# Redesigning a minibinder against GreA

GreA is a bacterial transcription elongation factor that helps backtracked RNA polymerase resume work. The site addressed here is mostly helical, with many charged side chains around a small hydrophobic patch.

Target sequence: MTEKVKLTKTGYQKLQEELRDLIDNQRAEIKVQLAEARAQGDLSENADYDAARTRQAEVEGRIIEIEGILNWCEVIEDSPKNSKKIGLGSIVKIKIIASGEIETYMITGTTEADPIDNKISNICPLGMALIGKKVGDVVDVKTKVPYNVEVIEISINK

Starting 65-residue binder: SEDEYDKVLEKLFEIAKKLGEKYEKMLEKFVGNFSESILSYLEDMDEEELKDFLKTLYEVMEKRQ

This is the structural model for those sequences.
């Protein structure tokens, strides 16, 4: 049995909000799109149908993922440490959800970025995704191959 | 309806088995996370739609690993 994902109340609520949007809005929109594409007749050569099916799988895959996290998480208290938001100068410990690997980065401006010292820019995909987040947040990093990270700890540069 | 969800799941695994072992393994990994909402959604699909769903879901979930 794998260790439970830890979420703050705020992190849990954010995932519930995303889940609600996926089910109430995005799934419903896709149902309409699929129905309209089917009404056109030739599904095997229908680019609108193919696009709608791809989006359907993306939405449903995210729903499955969120429901798995919410069903197997441990909700922890929001603390002053946990409520601090990531900003420029933050040192952030993250967990890659898929692998369980723990990584630590300092979020910097573009001119201060230094891969050797584990300093990432606030404008790179990971940096942009982390800005404004708090301990316990599960963050979707929007790269070519999207992945999820959990914010474990936030501190400041010493 | 509990019996209808069981039938949908049986149909999904039958289709996945025909499509290949990798689809069957994907279902085994994620079927425990299928809520009533996704099961009721899948219940309305015919066999061709379920096949398309499984294929595209596999592609999407592979990217997320």
């Amino acid at each position: 049995m794998t260790e439970k994902v830890k979420l703050t109340k705020t992190g849990y609520q954010k995932l519930q909000e995303e889940l609600r949007d996926l089910i109430d809005n995005q799934r419903a929109e896709i149902k309409v799109q699929l129905a309209e594409a089917r009404a056109q007749g030739d599904l095997s050569e229908n680019a609108d149908y193919d696009a709608a099916r791809t989006r359907q799988a993306e939405v449903e895959g995210r729903i499955i993922e969120i429901e798995g996290i919410l069903n197997w998480c441990e909700v922890i208290e929001d603390s002053p440490k946990n409520s601090k938001k990531i900003g420029l100068g933050s040192i952030v410990k993250i967990k890659i959800i898929a692998s369980g690997e723990i990584e630590t980065y300092m979020i910097t401006g573009t001119t201060e970025a230094d891969p050797i010292d584990n300093k990432i820019s606030n404008i790179c995909p990971l940096g942009m995704a982390l800005i404004g987040k708090k301990v316990g947040d599960v963050v979707d990093v929007k790269t070519k191959v999207p992945y999820n990270v959990e914010v474990i700890e936030i501190s400041i540069n010493k | 309806s509990e019996d209808e969800y069981d039938k949908v799941l049986e149909k999904l695994f039958e289709i996945a088995k025909k499509l290949g072992e990798k689809y069957e393994k994907m279902l085994e990994k994620f079927v425990g996370n299928f809520s009533e909402s996704i099961l009721s959604y899948l219940e309305d699909m015919d066999e061709e739609e379920l096949k398309d769903f499984l294929k595209t879901l596999y592609e999407v979930m592979e990217k997320r690993q």

All structures and binding outcomes here are computed estimates, and none has been measured.

Initially, the binder's Phe30, Phe34, Ile38 and Leu57 gather around target Ile64, while acidic binder residues meet target Arg38 and Arg53. Each step changes the best design so far, called the incumbent.

## Step 1: S35G

For the S35G variant, we'd expect weaker binding than the starting design's. Binder Ser35, in a loop, hydrogen-bonds to target Glu67. Glycine removes the hydroxyl and adds flexibility, and the variant cannot be placed reliably on the target. Serine stays.

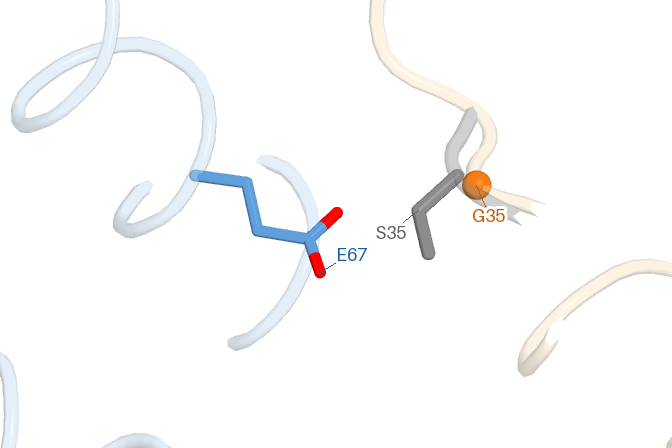
S35G beside target Glu67, with the old side chain in gray, the new in orange and target residues in blue. The close-ups each come from a single predicted structure, whose polar contacts are dashed; the text counts only contacts that most of the models share.

## Step 2: I38T

After I38T, the binder is predicted to bind tighter. In binder helix 3, Ile38 rests against target Ile64, whereas threonine hydrogen-bonds to target Arg27. Binder Phe53 also gains contact with target Gln56. A small polar residue may suit this edge of the hydrophobic patch. The variant becomes the incumbent.

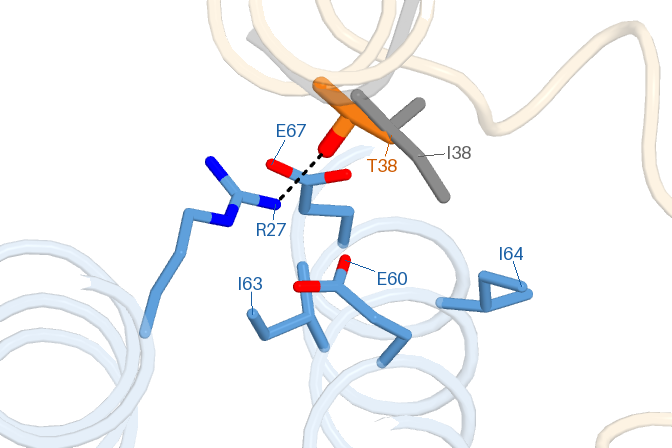
I38T among target Arg27, Glu60, Ile64 and Glu67.

## Step 3: F53H+T56Y

For F53H+T56Y, the predicted result is a large gain in binding over the incumbent. In binder helix 4, His53 keeps phenylalanine's contacts with target Gln56 and Glu60. Binder Thr56 touches only target Ala57, but tyrosine spreads across target Asp50, Arg53 and Thr54 and hydrogen-bonds to that aspartate.

This broader coverage plausibly outweighs a lost salt bridge between binder Asp46 and target Arg38, though neither change is tested alone. Both carry forward.

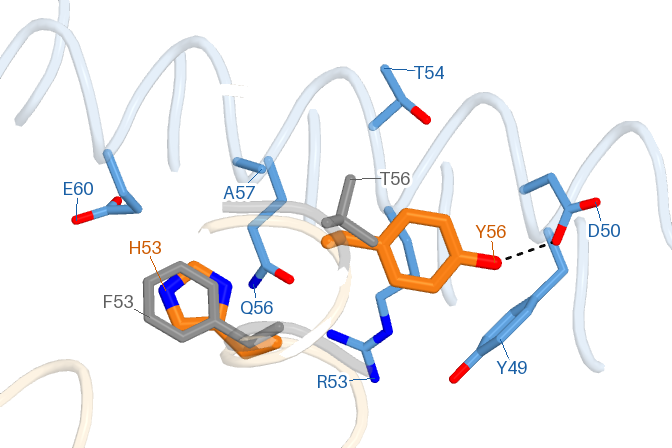
F53H+T56Y facing target Asp50, Arg53, Thr54, Gln56 and Glu60.

## Step 4: Y56R+L57V

With Y56R+L57V, we'd expect weaker binding than the incumbent's. Binder Arg56 forms a salt bridge with target Asp50 and a hydrogen bond with target Thr54, but lies near target Arg53, where repulsion may offset those bonds. Binder Val57, like leucine, contacts target Ala57. Neither change is kept.

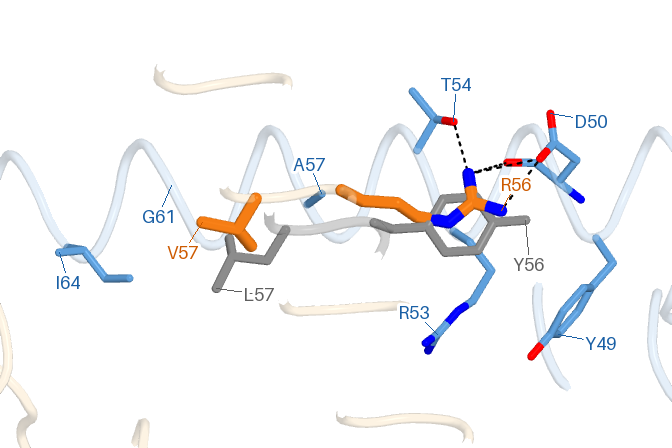
Y56R+L57V near target Asp50, Arg53, Thr54 and Ala57.

## Step 5: Y56Q+L57Y

After Y56Q+L57Y, the binder is predicted to bind far more loosely. No dependable bound arrangement emerges. Losing the ring at binder position 56 could be responsible, as could crowding a tyrosine in where binder Leu57 meets target Ala57. The incumbent stands.

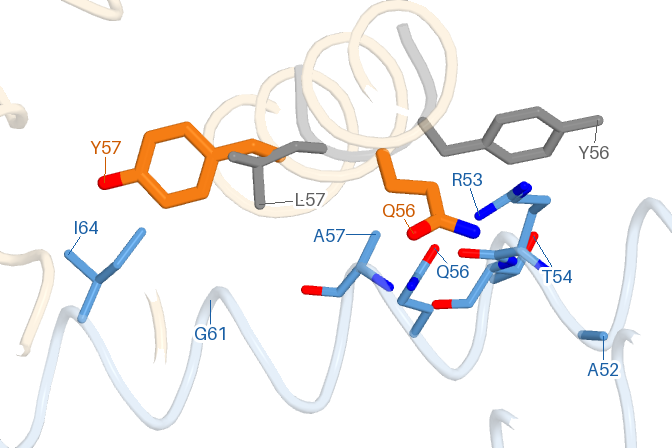
Y56Q+L57Y laid onto the incumbent's pose, near target Arg53, Thr54, Ala57 and Ile64.

## Step 6: M45L+Y56L

For M45L+Y56L, the computed result is a large loss in binding. Binder Met45, in a loop, only grazes target Gln56, so suspicion falls on replacing the well-connected binder Tyr56. However, the changes come together and the variant's placement is uncertain. Both are dropped.

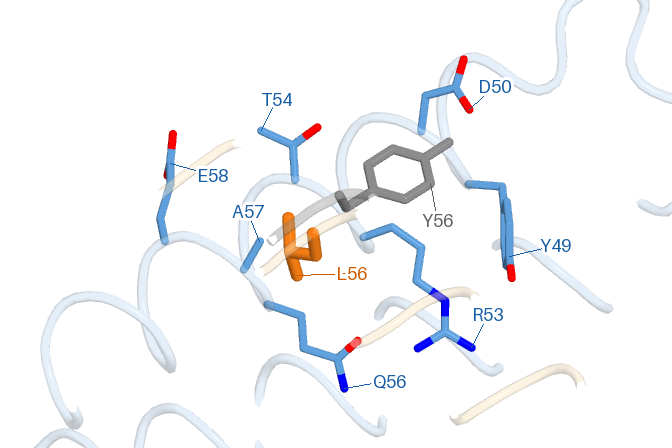
Y56L laid onto the incumbent's pose, near target Asp50, Arg53 and Thr54.

## Step 7: F34M

For F34M, we'd expect binding on par with the incumbent's. Binder Phe34, in a loop, leans on target Ile64, while methionine merely brushes target Glu67. The ring appears dispensable, but with nothing gained it stays.

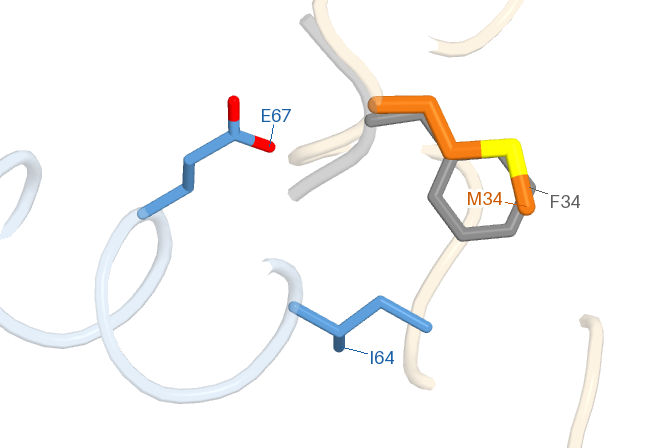
F34M beside target Ile64 and Glu67.

## Step 8: F30I+V60I

After F30I+V60I, the binder is predicted to bind as before. Binder position 30, in helix 2, still meets target Ile64, and binder position 60, in helix 4, still meets target Ala57 and Glu58. These hydrophobic swaps seem tolerated but are not adopted.

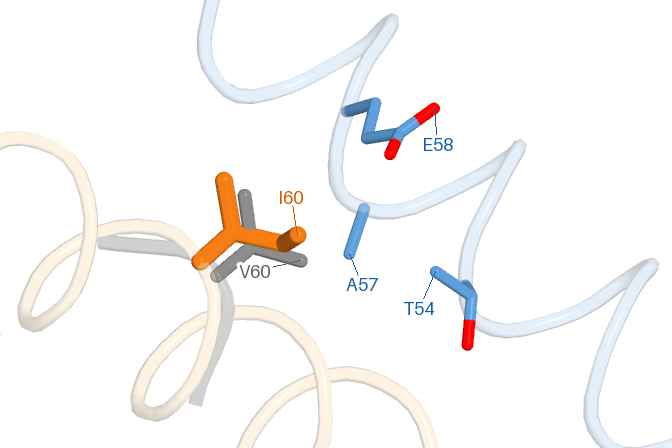
V60I against target Thr54, Ala57 and Glu58.

## Step 9: G32P+E49D

For G32P+E49D, the predicted result is a gain in binding. Binder Glu49, in helix 4, starts out salt-bridged to target Arg38 and Arg53 but by now scarcely reaches them. The shorter aspartate bridges both, and binder His53 gains a hydrogen bond to target Gln56.

In binder helix 2, neither Gly32 nor Pro32 makes lasting target contact, though proline could stiffen the backbone. Either change may contribute, and both enter the incumbent.

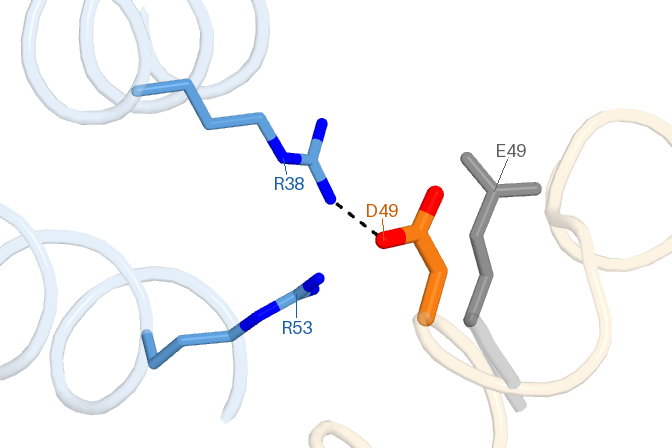
E49D with target Arg38 and Arg53.

## Step 10: S35G

For S35G on this incumbent, we'd expect about equal binding. Binder Gly35 loses serine's side-chain hydrogen bond to target Glu67 but keeps a backbone one. Binder Thr38 and His53 also lose their hydrogen bonds. The contrast with step 1 suggests that the remodelled interface depends less on this serine, which nonetheless stays.

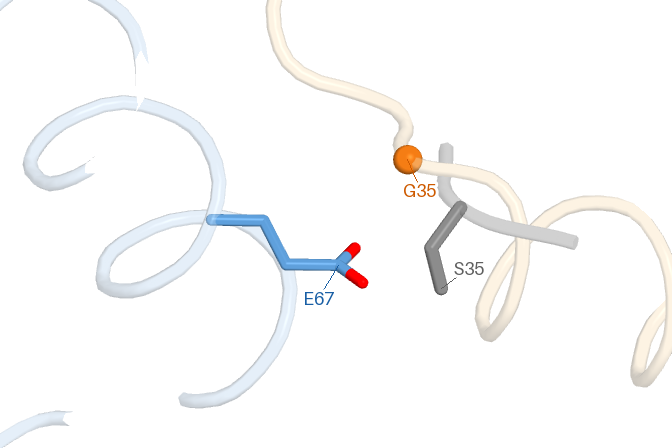
S35G beside target Glu67.

## Step 11: S37E

After S37E, the binder is expected to hold about as well. In binder helix 3, glutamate trades serine's hydrogen bonds with target Arg27 for a salt bridge with target Arg20, while approaching the negative target Asp24. Gains and costs may cancel, and the incumbent remains.

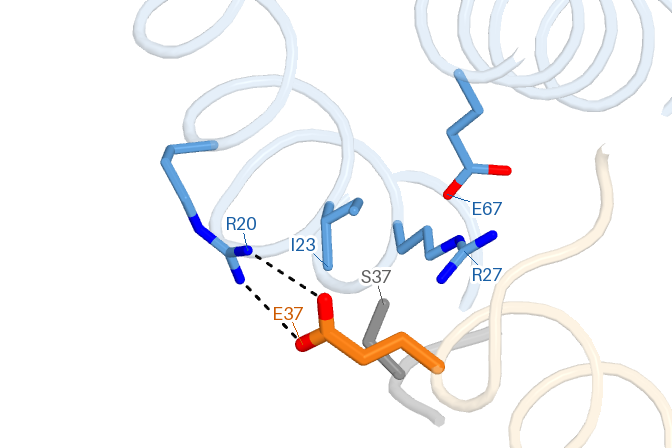
S37E among target Arg20, Ile23 and Arg27.

## Step 12: F34Y

For F34Y, predicted binding is level with the incumbent's. Binder Tyr34 lies against target Ile64 as phenylalanine does, and its hydroxyl finds no evident partner. The change is not kept.

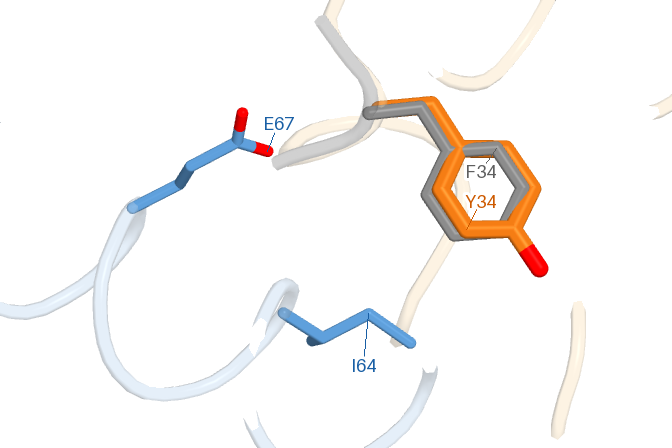
F34Y beside target Ile64 and Glu67.

## Step 13: F34W

For F34W, we'd expect weaker binding than the incumbent's. Binder Trp34 still contacts target Ile64, but binder Ser37 loses a hydrogen bond to target Arg27. Since methionine and tyrosine are tolerated here, the larger indole may disturb its neighbours. Phenylalanine stays.

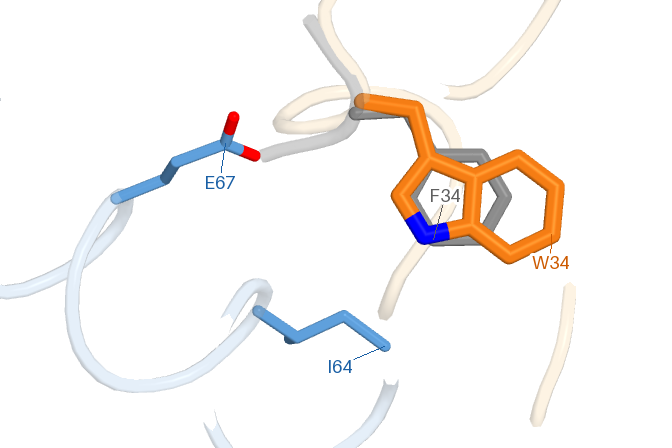
F34W beside target Ile64 and Glu67.

## Step 14: Q65K

After Q65K, the binder is predicted to bind as before. Its terminal Gln65 only skims target Ala98, and lysine makes no persistent contact, so little seems at stake. The incumbent stands.

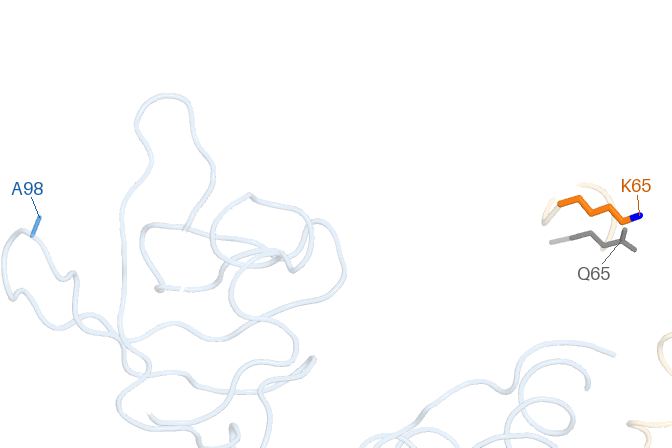
Q65K near target Ala98.

## Step 15: F30M+F34M

For F30M+F34M, the computed result is parity in binding. Both methionines preserve contact with target Ile64, and binder Thr38 joins them. Binder Ser37 loses its backbone bond to target Arg27, and binder Met61 leaves target Gly61. The patch apparently accepts nonaromatic cover, but neither change carries forward.

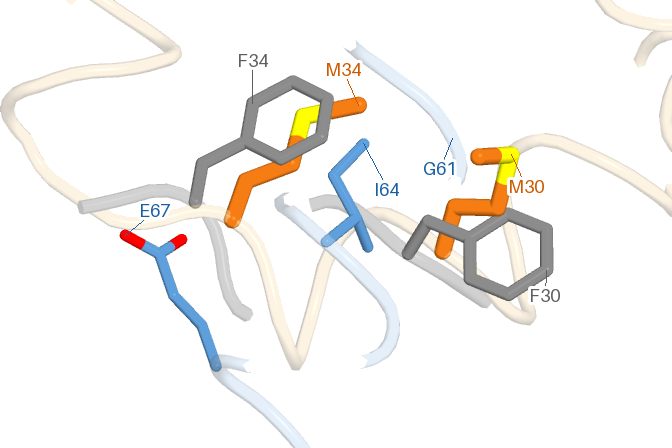
F30M+F34M around target Gly61, Ile64 and Glu67.

## Step 16: N33K

With N33K, we'd expect binding to match the incumbent's. In binder helix 2, Asn33 sits against target Gly68. Lysine instead reaches target Ile64, perhaps compensating as binder Phe30 loses that contact. Binder Ser37 and Thr38 also give up hydrogen bonds to target Arg27. Asparagine stays.

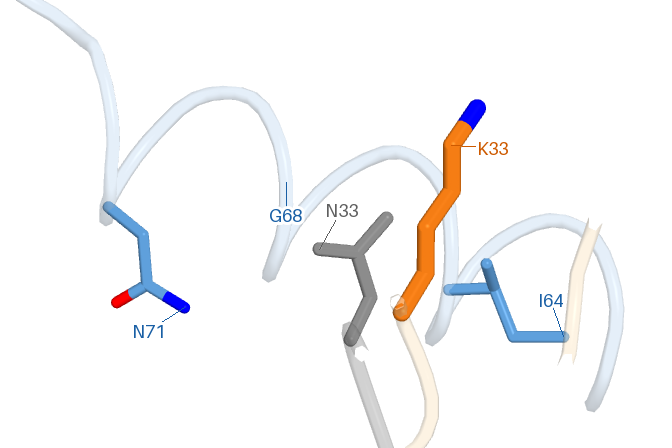
N33K near target Ile64, Gly68 and Asn71.

## Step 17: S37Y+D49E

After S37Y+D49E, the binder is predicted to bind more loosely. Binder Tyr37 keeps the backbone hydrogen bond to target Arg27 but loses the side-chain one. Binder Glu49 bridges target Arg38 but not target Arg53, and binder Thr38, Asp52 and His53 shed contacts too. This fits a preference for aspartate, although the tyrosine may share the blame. Both changes are dropped.

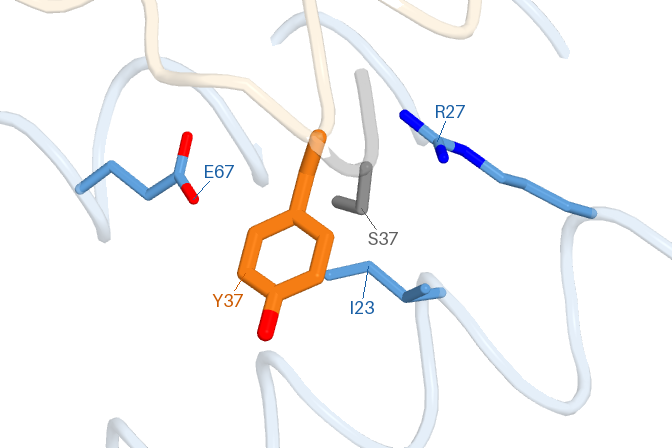
S37Y among target Ile23, Arg27 and Glu67.

## Step 18: N33D+S35G

For N33D+S35G, the predicted result is parity with the incumbent. Binder Asp33 adds a hydrogen bond to target Trp72, while binder Gly35 keeps only the backbone bond to target Glu67. The side chains of binder Ser37 and Thr38 switch partners from target Arg27 to target Glu67. The network seems to rearrange without net benefit, so neither change is adopted.

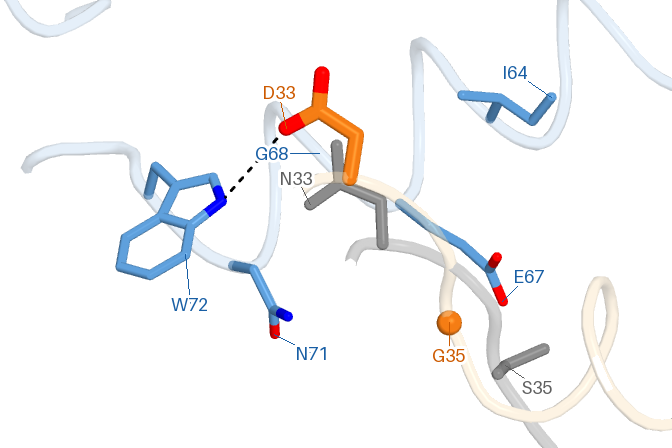
N33D+S35G near target Glu67, Gly68 and Trp72.

## The resulting design

The best design carries I38T+F53H+T56Y+G32P+E49D. It is predicted to bind far better than the start, with a confidently modelled interface.

Final sequence: SEDEYDKVLEKLFEIAKKLGEKYEKMLEKFVPNFSESTLSYLEDMDEEDLKDHLKYLYEVMEKRQ

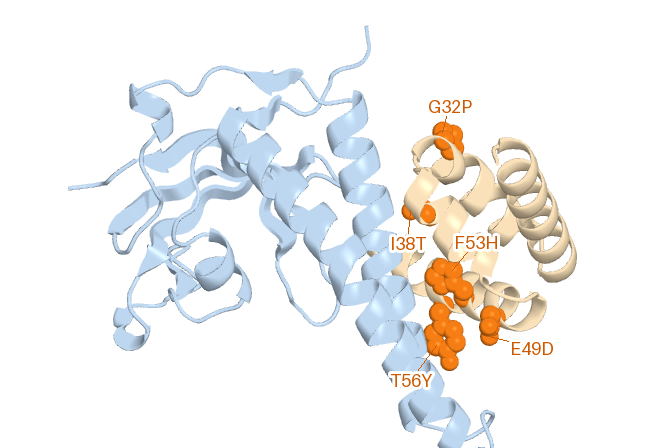
The final complex, with the target pale blue, the binder pale orange and side chains that differ from the start as orange spheres.

## What GreA wants from a binder

Along binder helix 4, the predictions favor Tyr56 spanning target Asp50, Arg53 and Thr54, a short acid at binder position 49 pairing with target Arg38 and Arg53, and binder His53 beside target Gln56. Each preference comes from paired changes. The one isolated gain is a small hydroxyl-bearing residue, threonine, at binder position 38 near target Arg27. Binder Ser37 and Tyr41 also engage that arginine, though the tyrosine is never varied.

Around target Ile64, the predictions favor keeping hydrophobic cover from binder positions 30 and 34, aromatic or not. Binder positions 33 and 65 tolerate the changes tried, while position 35 accepts glycine only in the improved interface.

They argue against tryptophan at binder position 34 and against S37Y+D49E. Replacing binder Tyr56 looks riskiest, since every variant that does so has weaker predicted binding. New salt bridges also deserve caution: on this densely charged surface, a side chain that reaches an opposite charge can easily land beside a like one.